The target is phosphohistidine phosphatase SixA from Oceanospirillaceae.

Target sequence: MPRLFIFRHGTAVPGMDLDSDRPLTPLGEGEARSAGQWLAPLISADTRLVVSPYLRAQQTALALNTPCETEVWPGLTPSGDPSAVSEFLIEETRDVIVVSHLPLVGRLASLLVDGRALDQPWSPAEGWVLGGDVFAPGCMTVEQIWYPALGNTFGEASNH

Starting minibinder sequence: QEELEELEKELEKELKPSFEKSKEYMIKIAKTKGEFTEEIKKELEKYFEEAKKQEIEEYINGNF

In silico complex, binder last:
């Protein structure tokens, strides 16, 4: 069964004139690098990587250090529509990584798991693994969650 | 200043169920892996209280 990996970007510099230009902090780069180490045994070069055009998401995707080709999609910006993301993914048969923002990541996860696009909290660089036969509303289950602050405790990838 | 505190309290009430749900997911995952302990429970409770405060601050300041 295909998996969907949903990441929020790492910690970013606050309060810039243009929000889309806010870069990761050094902490945010480290968070994303740690997430990438956890993610590595779960993915392959065949895994699809889809990233918001915002700088902090682009930098997060780079720091994940995956073997995947990066696809940039404007539907993953902070104001993105979770239903549009579901429609974008509905026919997908590969594993997918998305790198995006609050509030979208939380609403997307709630839509796919519970069938309703409710707000769901999400820390910087937090990643959820959803599994299911199809990337559709109410059709998926939460298989794993990676929390940067808890990663060394039990956010480890399964034995591979 | 009092309006900001009121907004923070309203956001906390709105977000509390979702943070409890996130904690429940983590507890379930830890139990499934055989890794759930009282120490982990305390760490999760502390982590989620801090994460909630951080997320409210990010929302108010437009720093998502």
């Amino acid at each position: 069964m295909p998996r969907l990996f949903i990441f929020r970007h790492g910690t970013a510099v606050p309060g810039m004139d243009l929000d889309s230009d806010r870069p990761l902090t050094p902490l945010g780069e480290g968070e994303a690098r740690s997430a990438g180490q956890w993610l590595a045994p779960l993915i392959s070069a065949d895994t699809r990587l889809v990233v918001s055009p915002y700088l902090r998401a682009q930098q997060t995707a780079l720091a994940l250090n995956t073997p995947c080709e990066t696809e940039v999609w404007p539907g993953l910006t902070p104001s993105g529509d979770p239903s549009a993301v579901s429609e974008f993914l509905i026919e997908e048969t590969r594993d997918v990584i998305v790198v995006s923002h609050l509030p979208l990541v939380g609403r997307l996860a709630s839509l796919l798991v519970d069938g309703r696009a409710l707000d769901q909290p999400w820390s910087p660089a937090e990643g959820w693994v959803l599994g299911g036969d199809v990337f559709a509303p109410g059709c998926m289950t939460v298989e794993q969650i990676w929390y940067p602050a808890l990663g060394n405790t039990f956010g480890e990838a399964s034995n591979h | 200043q009092e309006e900001l505190e009121e907004l923070e309290k309203e956001l906390e009430k709105e977000l509390k169920p979702s943070f409890e749900k996130s904690k429940e997911y983590m507890i379930k995952i830890a139990k499934t892996k055989g890794e759930f302990t009282e120490e982990i429970k305390k760490e999760l409770e502390k982590y989620f209280e801090e994460a909630k405060k951080q997320e409210i601050e990010e929302y108010i300041n437009g720093n998502f």

The structures and binding effects are predicted, not measured, and may be mistaken.

## Variant 1: F48->E

F48, in the binder's second helix, rests against target Y147. The F48->E substitution is predicted to reduce affinity sharply. The variant has no reliable bound model. Glutamate likely fits poorly because it replaces ring packing with a charge that is costly to shield from water. The starting sequence remains the working design.

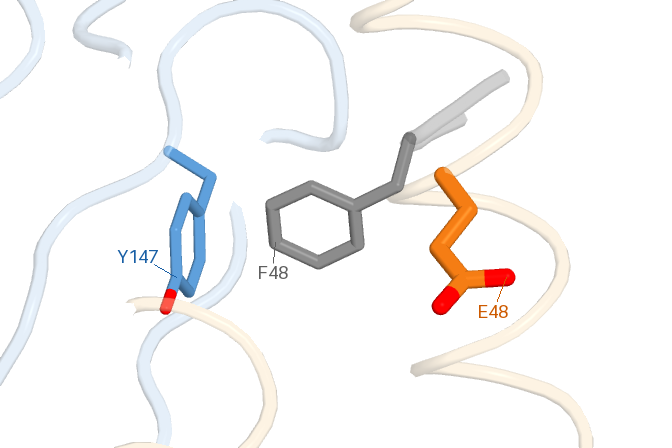
F48->E beside target Y147, with the old side chain in gray, the new one in orange and the target in blue. Throughout, dashed lines are the polar contacts of just the one model drawn; the description keeps to bonds found in a majority of the models.

## Variant 2: E58->D

Binder E58, also in helix 2, forms a salt bridge with target R8. With E58->D, the binder is expected to hold the target more loosely. D58 keeps the bridge, but binder N63 loses its hydrogen bonds to target G15 and R22, while some contacts form elsewhere. Charge alone seems insufficient: the shorter acid may reach R8 only by shifting the binder's tail. E58 stays.

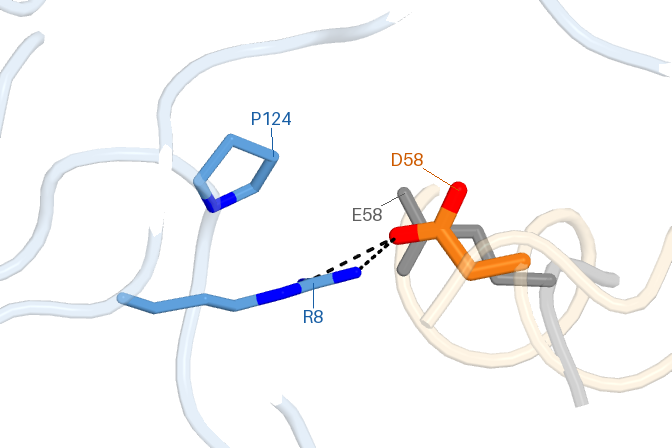
E58->D with target R8 and P124.

## Variant 3: I29->Y + Y47->F + E58->R

In helix 1, binder I29 lies against target strand residues Q144 and I145. In helix 2, Y47 hydrogen-bonds to target S123 and contacts Y147, A149 and L150, while E58 pairs with target R8. Carrying these edits, the binder is predicted to bind less readily.

Y29 hydrogen-bonds to Q144 but leaves I145. F47 keeps the packing but lacks the hydroxyl for S123. R58 puts a positive charge beside R8, which now pairs with binder E55, and E55 gives up its earlier contacts. Repulsion is a plausible cost, though no edit is isolated. None is kept.

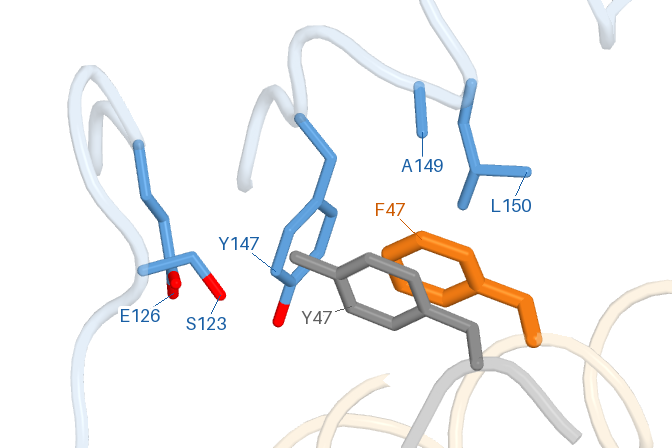
Y47->F among target S123, E126, Y147, A149 and L150.

## Variant 4: F19->Q + F48->M + E58->D

Binder F19, in helix 1, touches target P121; F48 meets target Y147, and E58 bridges to target R8. Together the substitutions greatly reduce predicted affinity. No dependable complex emerges. E58->D is already unfavorable alone, and removing two aromatic rings probably adds a loss of packing. The working design is unchanged.

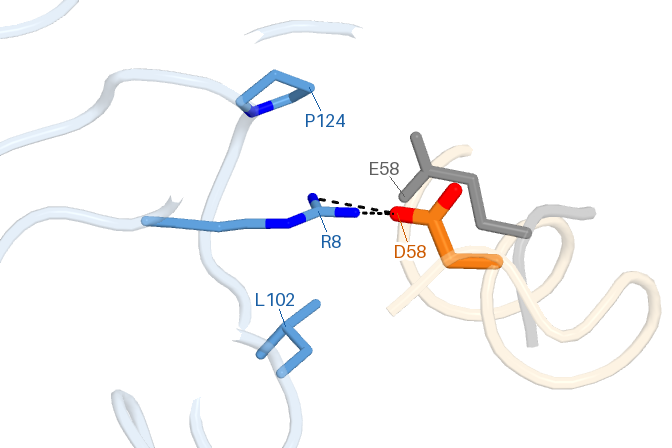
E58->D near target R8, L102 and P124.

## Variant 5: E58->Q

This edit keeps the length of binder E58 but removes the charge that pairs with target R8. For E58->Q, the prediction is looser binding. The binder's placement is uncertain, so new contacts cannot be read. Taken with E58->D, the result suggests that this position needs both a negative charge and glutamate's reach. E58 is retained.

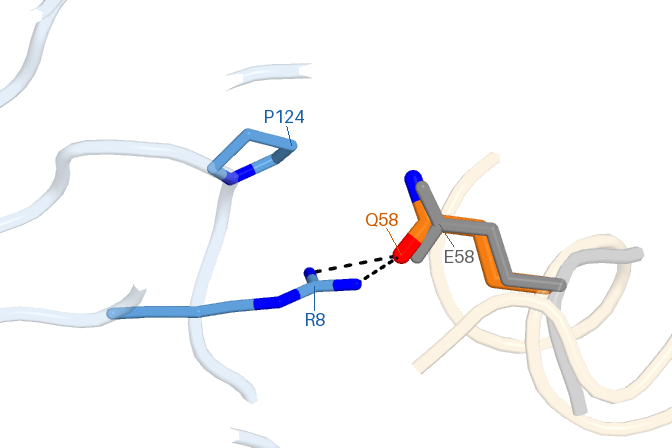
E58->Q with target R8 and P124.

## Variant 6: S18->T + F19->V + F64->L

Binder S18, in helix 1, hydrogen-bonds to target D119 and Q120 and, like F19, touches P121. The binder's terminal F64 lies on target L102, its backbone bonded to R22 and R56. So edited, the binder is expected to bind far less readily. The model settles on no clear arrangement. Valine and leucine may cover too little of the surface the rings occupied, and branched threonine and valine may strain the helix. All three edits are dropped.

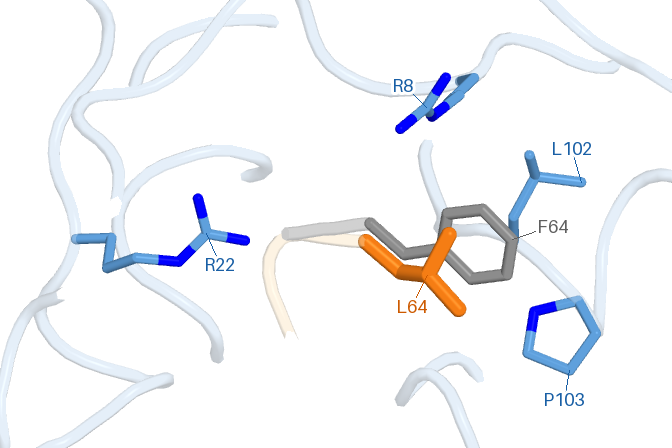
F64->L near target R8, R22, L102 and P103.

## Variant 7: Y47->L + E55->G + F64->D

Binder Y47 bonds to target S123 and packs around Y147. Binder E55 lies across target L102 and P121 and hydrogen-bonds to the W122 backbone, while F64 also covers L102. These substitutions cut computed affinity severely. There is no trustworthy structure to inspect. Glycine removes a side chain and tends to loosen a helix, aspartate brings charge to a nonpolar patch, and leucine cannot make tyrosine's hydrogen bond. Any could contribute, and none carries forward.

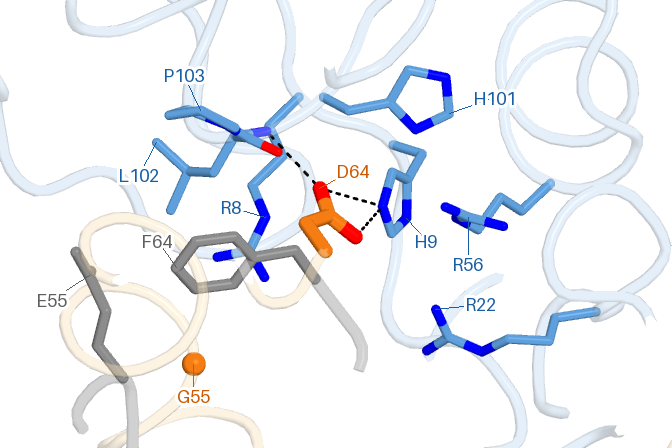
F64->D and E55->G with target R8, R22, R56, L102 and P103.

## Variant 8: M26->H + I29->A + I40->T

In helix 1, binder M26 contacts target Y147 and F154, and I29 contacts target Q144 and I145. Binder I40, in helix 2, also touches F154. With this set, the binder is predicted to hold the target more tightly.

H26 moves onto I145, A29 keeps both strand partners, and T40 makes no lasting contact. Binder S22 and Y25 gain contacts with the target loop at Q120 and P121, while helix 2 loses some with target Y147, A149 and F154. Smaller side chains may let helix 1 settle closer, but the credit cannot be divided. This variant becomes the working design.

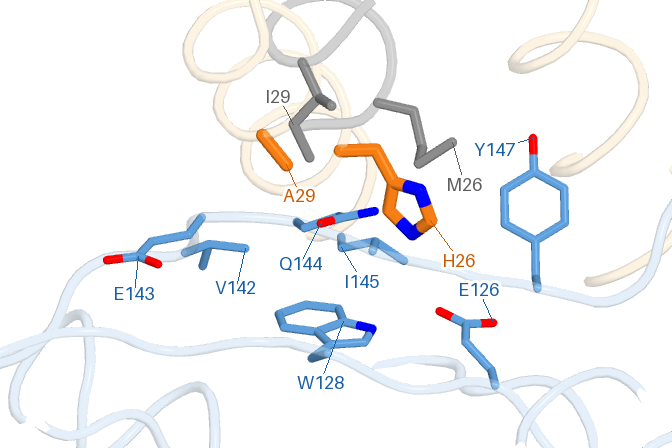
I29->A and M26->H facing target W128, V142, Q144, I145 and Y147.

## Variant 9: S18->N

In the working design, binder S18 only grazes target D119, Q120 and P121. Given S18->N, the binder is expected to bind about as before. N18 rests against D119, but this small contact apparently adds little, and either polar side chain seems acceptable. S18 stays.

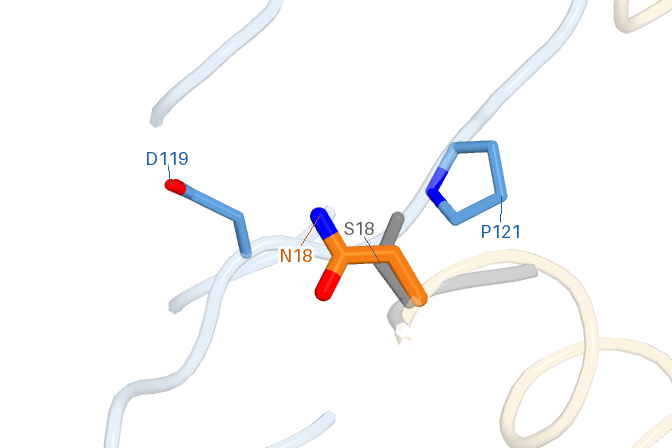
S18->N beside target D119 and P121.

## Variant 10: S18->Y + A29->M + Y47->H

Binder S18 skims the target's D119 loop, and A29 sits on target Q144 and I145. Binder Y47 now hydrogen-bonds to target S123 and E126 and leans on Y147 and L150. The substitutions lower predicted affinity by a wide margin. No convincing binding mode is found. Tyrosine and methionine may crowd helix 1 off the target, or histidine may fall short of Y47's partners. The edits are discarded.

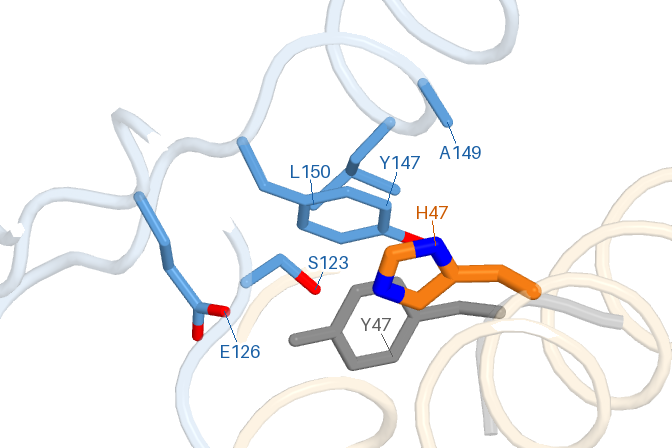
Y47->H among target S123, E126, Y147, A149 and L150.

## Variant 11: L15->F + A29->V + E55->F

Binder L15, in helix 1, has no regular target partner. A29 touches target Q144 and I145, and E55 now touches only target P121. For this combination, the prediction is much tighter binding.

F15 reaches target D119. V29 adds packing with target V142 and a backbone hydrogen bond to G155, and F55 spreads over target L102, Q120 and P121. Binder S18 and K21 also gain contacts with target D119 and L118, although S22 and Y25 lose some of theirs. A ring probably suits the leucine and proline surface better than an acid does, and valine may fill the strand site without crowding it. Their separate shares are unknown, and all three edits enter the working design.

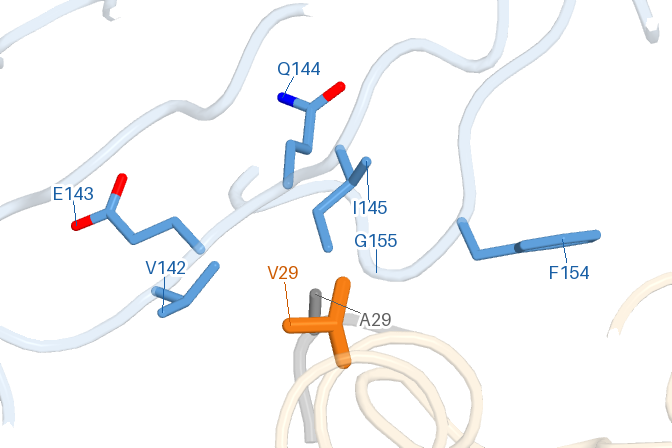
A29->V with target V142, Q144, I145 and G155.

## Variant 12: E35->V

Binder E35 sits in the loop between the helices, without a stable target contact. The E35->V substitution enhances predicted affinity. V35 packs against target F154, and burying nonpolar surface on that ring is the likely gain. It apparently outweighs small losses elsewhere, including binder Y47's hydrogen bond to target S123. V35 joins the working design.

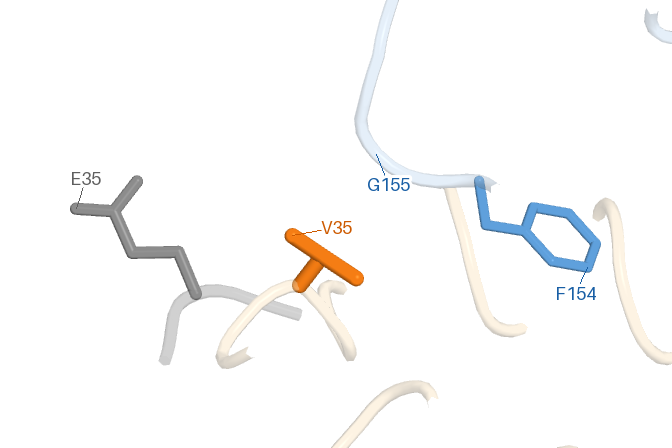
E35->V beside target F154 and G155.

## Variant 13: L44->Y + F55->S + E58->N

Along binder helix 2, L44 contacts target Y147 and F154, F55 covers target L102, Q120 and P121, and E58 pairs with target R8. With these edits, modelled binding is far looser. The complex is too uncertain to assign contacts. Asparagine lacks the charge and reach that seem to matter at position 58; serine's small size and tyrosine's bulk may compound the loss. The working design stands.

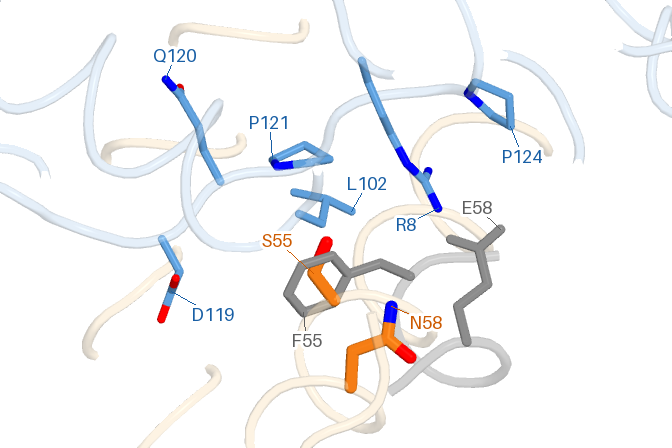
F55->S and E58->N near target R8, L102, Q120 and P121.

## Variant 14: K21->R + S22->E + F64->I

In helix 1, binder K21 forms a salt bridge with target D114 and touches L118, while S22 meets target P121. Binder F64 lies on target L102 and P103, its backbone bonded to R22 and R56. Bearing these edits, the binder is predicted to bind much less readily. Its position on the target is unresolved. Arginine preserves the charge, so a new acid against the P121 loop or the missing terminal ring seems the likelier cause, though neither is tested alone. Nothing is kept.

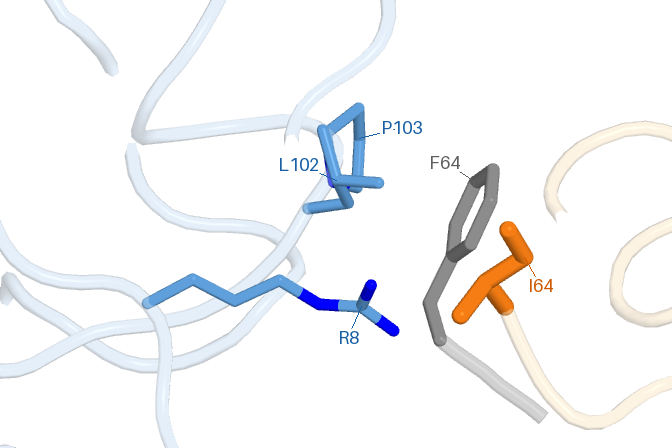
F64->I near target R8, L102 and P103, with the variant laid onto the working design's pose.

## Variant 15: S18->N + S22->N + K23->R

Binder S18 touches target D119 and hydrogen-bonds to its backbone, S22 rests on target P121, and neighboring K23 has no steady partner. The substitutions are roughly neutral for predicted affinity. N18 keeps serine's contacts, N22 adds hydrogen bonds to target Q120 and the P121 backbone, and R23 remains free. Binder F15 loses touch with D119. The new bonds may merely offset that loss or replace bonds to water. The edits are not adopted.

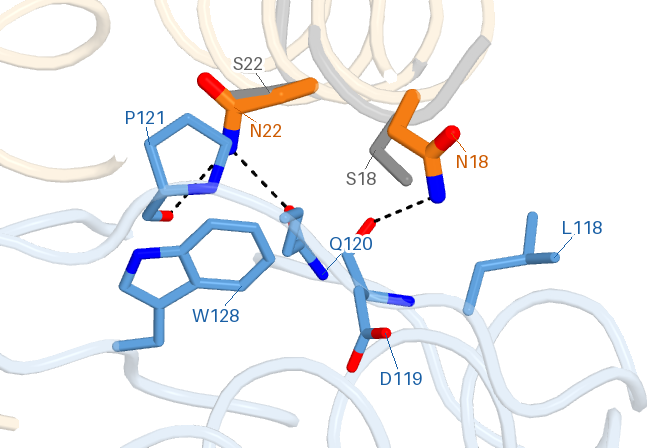
S18->N and S22->N along target L118, D119, Q120 and P121.

## Variant 16: S22->N + E57->M + N63->E

Binder S22 contacts target P121, and E57, in helix 2, has no consistent partner. In the binder's tail, N63 lies on target P14 and hydrogen-bonds to G15 and R22. With this set, the binder is expected to bind much like the working design. N22 again bonds to target Q120 and P121, and M57 finds no partner. E63 keeps P14 and G15 but trades the R22 hydrogen bond for packing. These exchanges appear to balance, and the working design is unchanged.

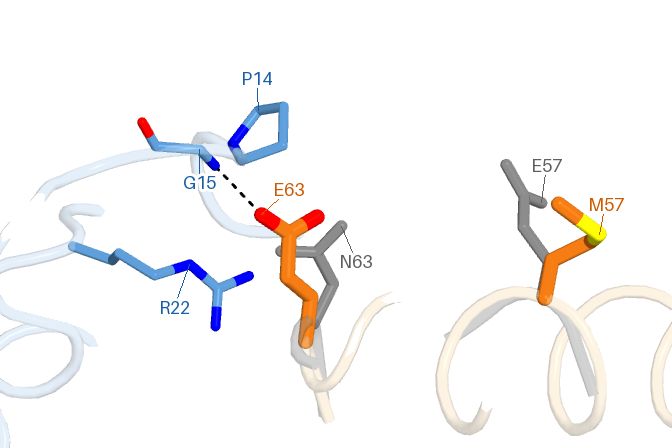
N63->E and E57->M, with target P14, G15 and R22.

## Final design

The best design overall is variant 12, which carries L15->F + M26->H + I29->V + E35->V + I40->T + E55->F relative to the start. It is predicted to bind far better than the starting design, with a confidently modelled interface.

Final sequence: QEELEELEKELEKEFKPSFEKSKEYHIKVAKTKGVFTEETKKELEKYFEEAKKQFIEEYINGNF

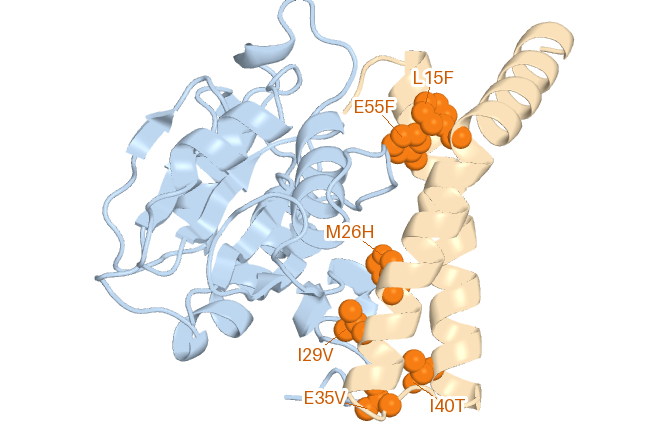
The whole final complex, with the target in pale blue, the binder in pale orange and side chains that differ from the start as orange spheres.

## What this target wants

The predictions favor nonpolar cover for the target's L102, P103 and P121, supplied by binder F19, F55 and F64, with the F64 backbone also bonding to target R22 and R56. They favor valine at binder position 35 against target F154, and glutamate at 58 against target R8. Single edits support both of these, whereas the case for the three rings rests on combined edits.

Along helix 1, the favored design pairs K21 with target D114, sets Y25 against target V113, D114 and W128, and bonds H26 to target Y147. A compact residue such as valine appears to suit position 29, against target V142, Q144 and I145. In helix 2, L44 and Y47 flank target Y147, and Y47 bonds to target E126. Binder positions 18 and 22 accept serine or asparagine, with no evident reward for extra hydrogen bonds.

The predictions argue against glutamate at binder position 48 and against shortening or neutralizing E58. Less directly, they disfavor a positive charge at 58, long or bulky residues at 29, very small ones at 55, and replacing the aromatic residues at 19, 47 and 64.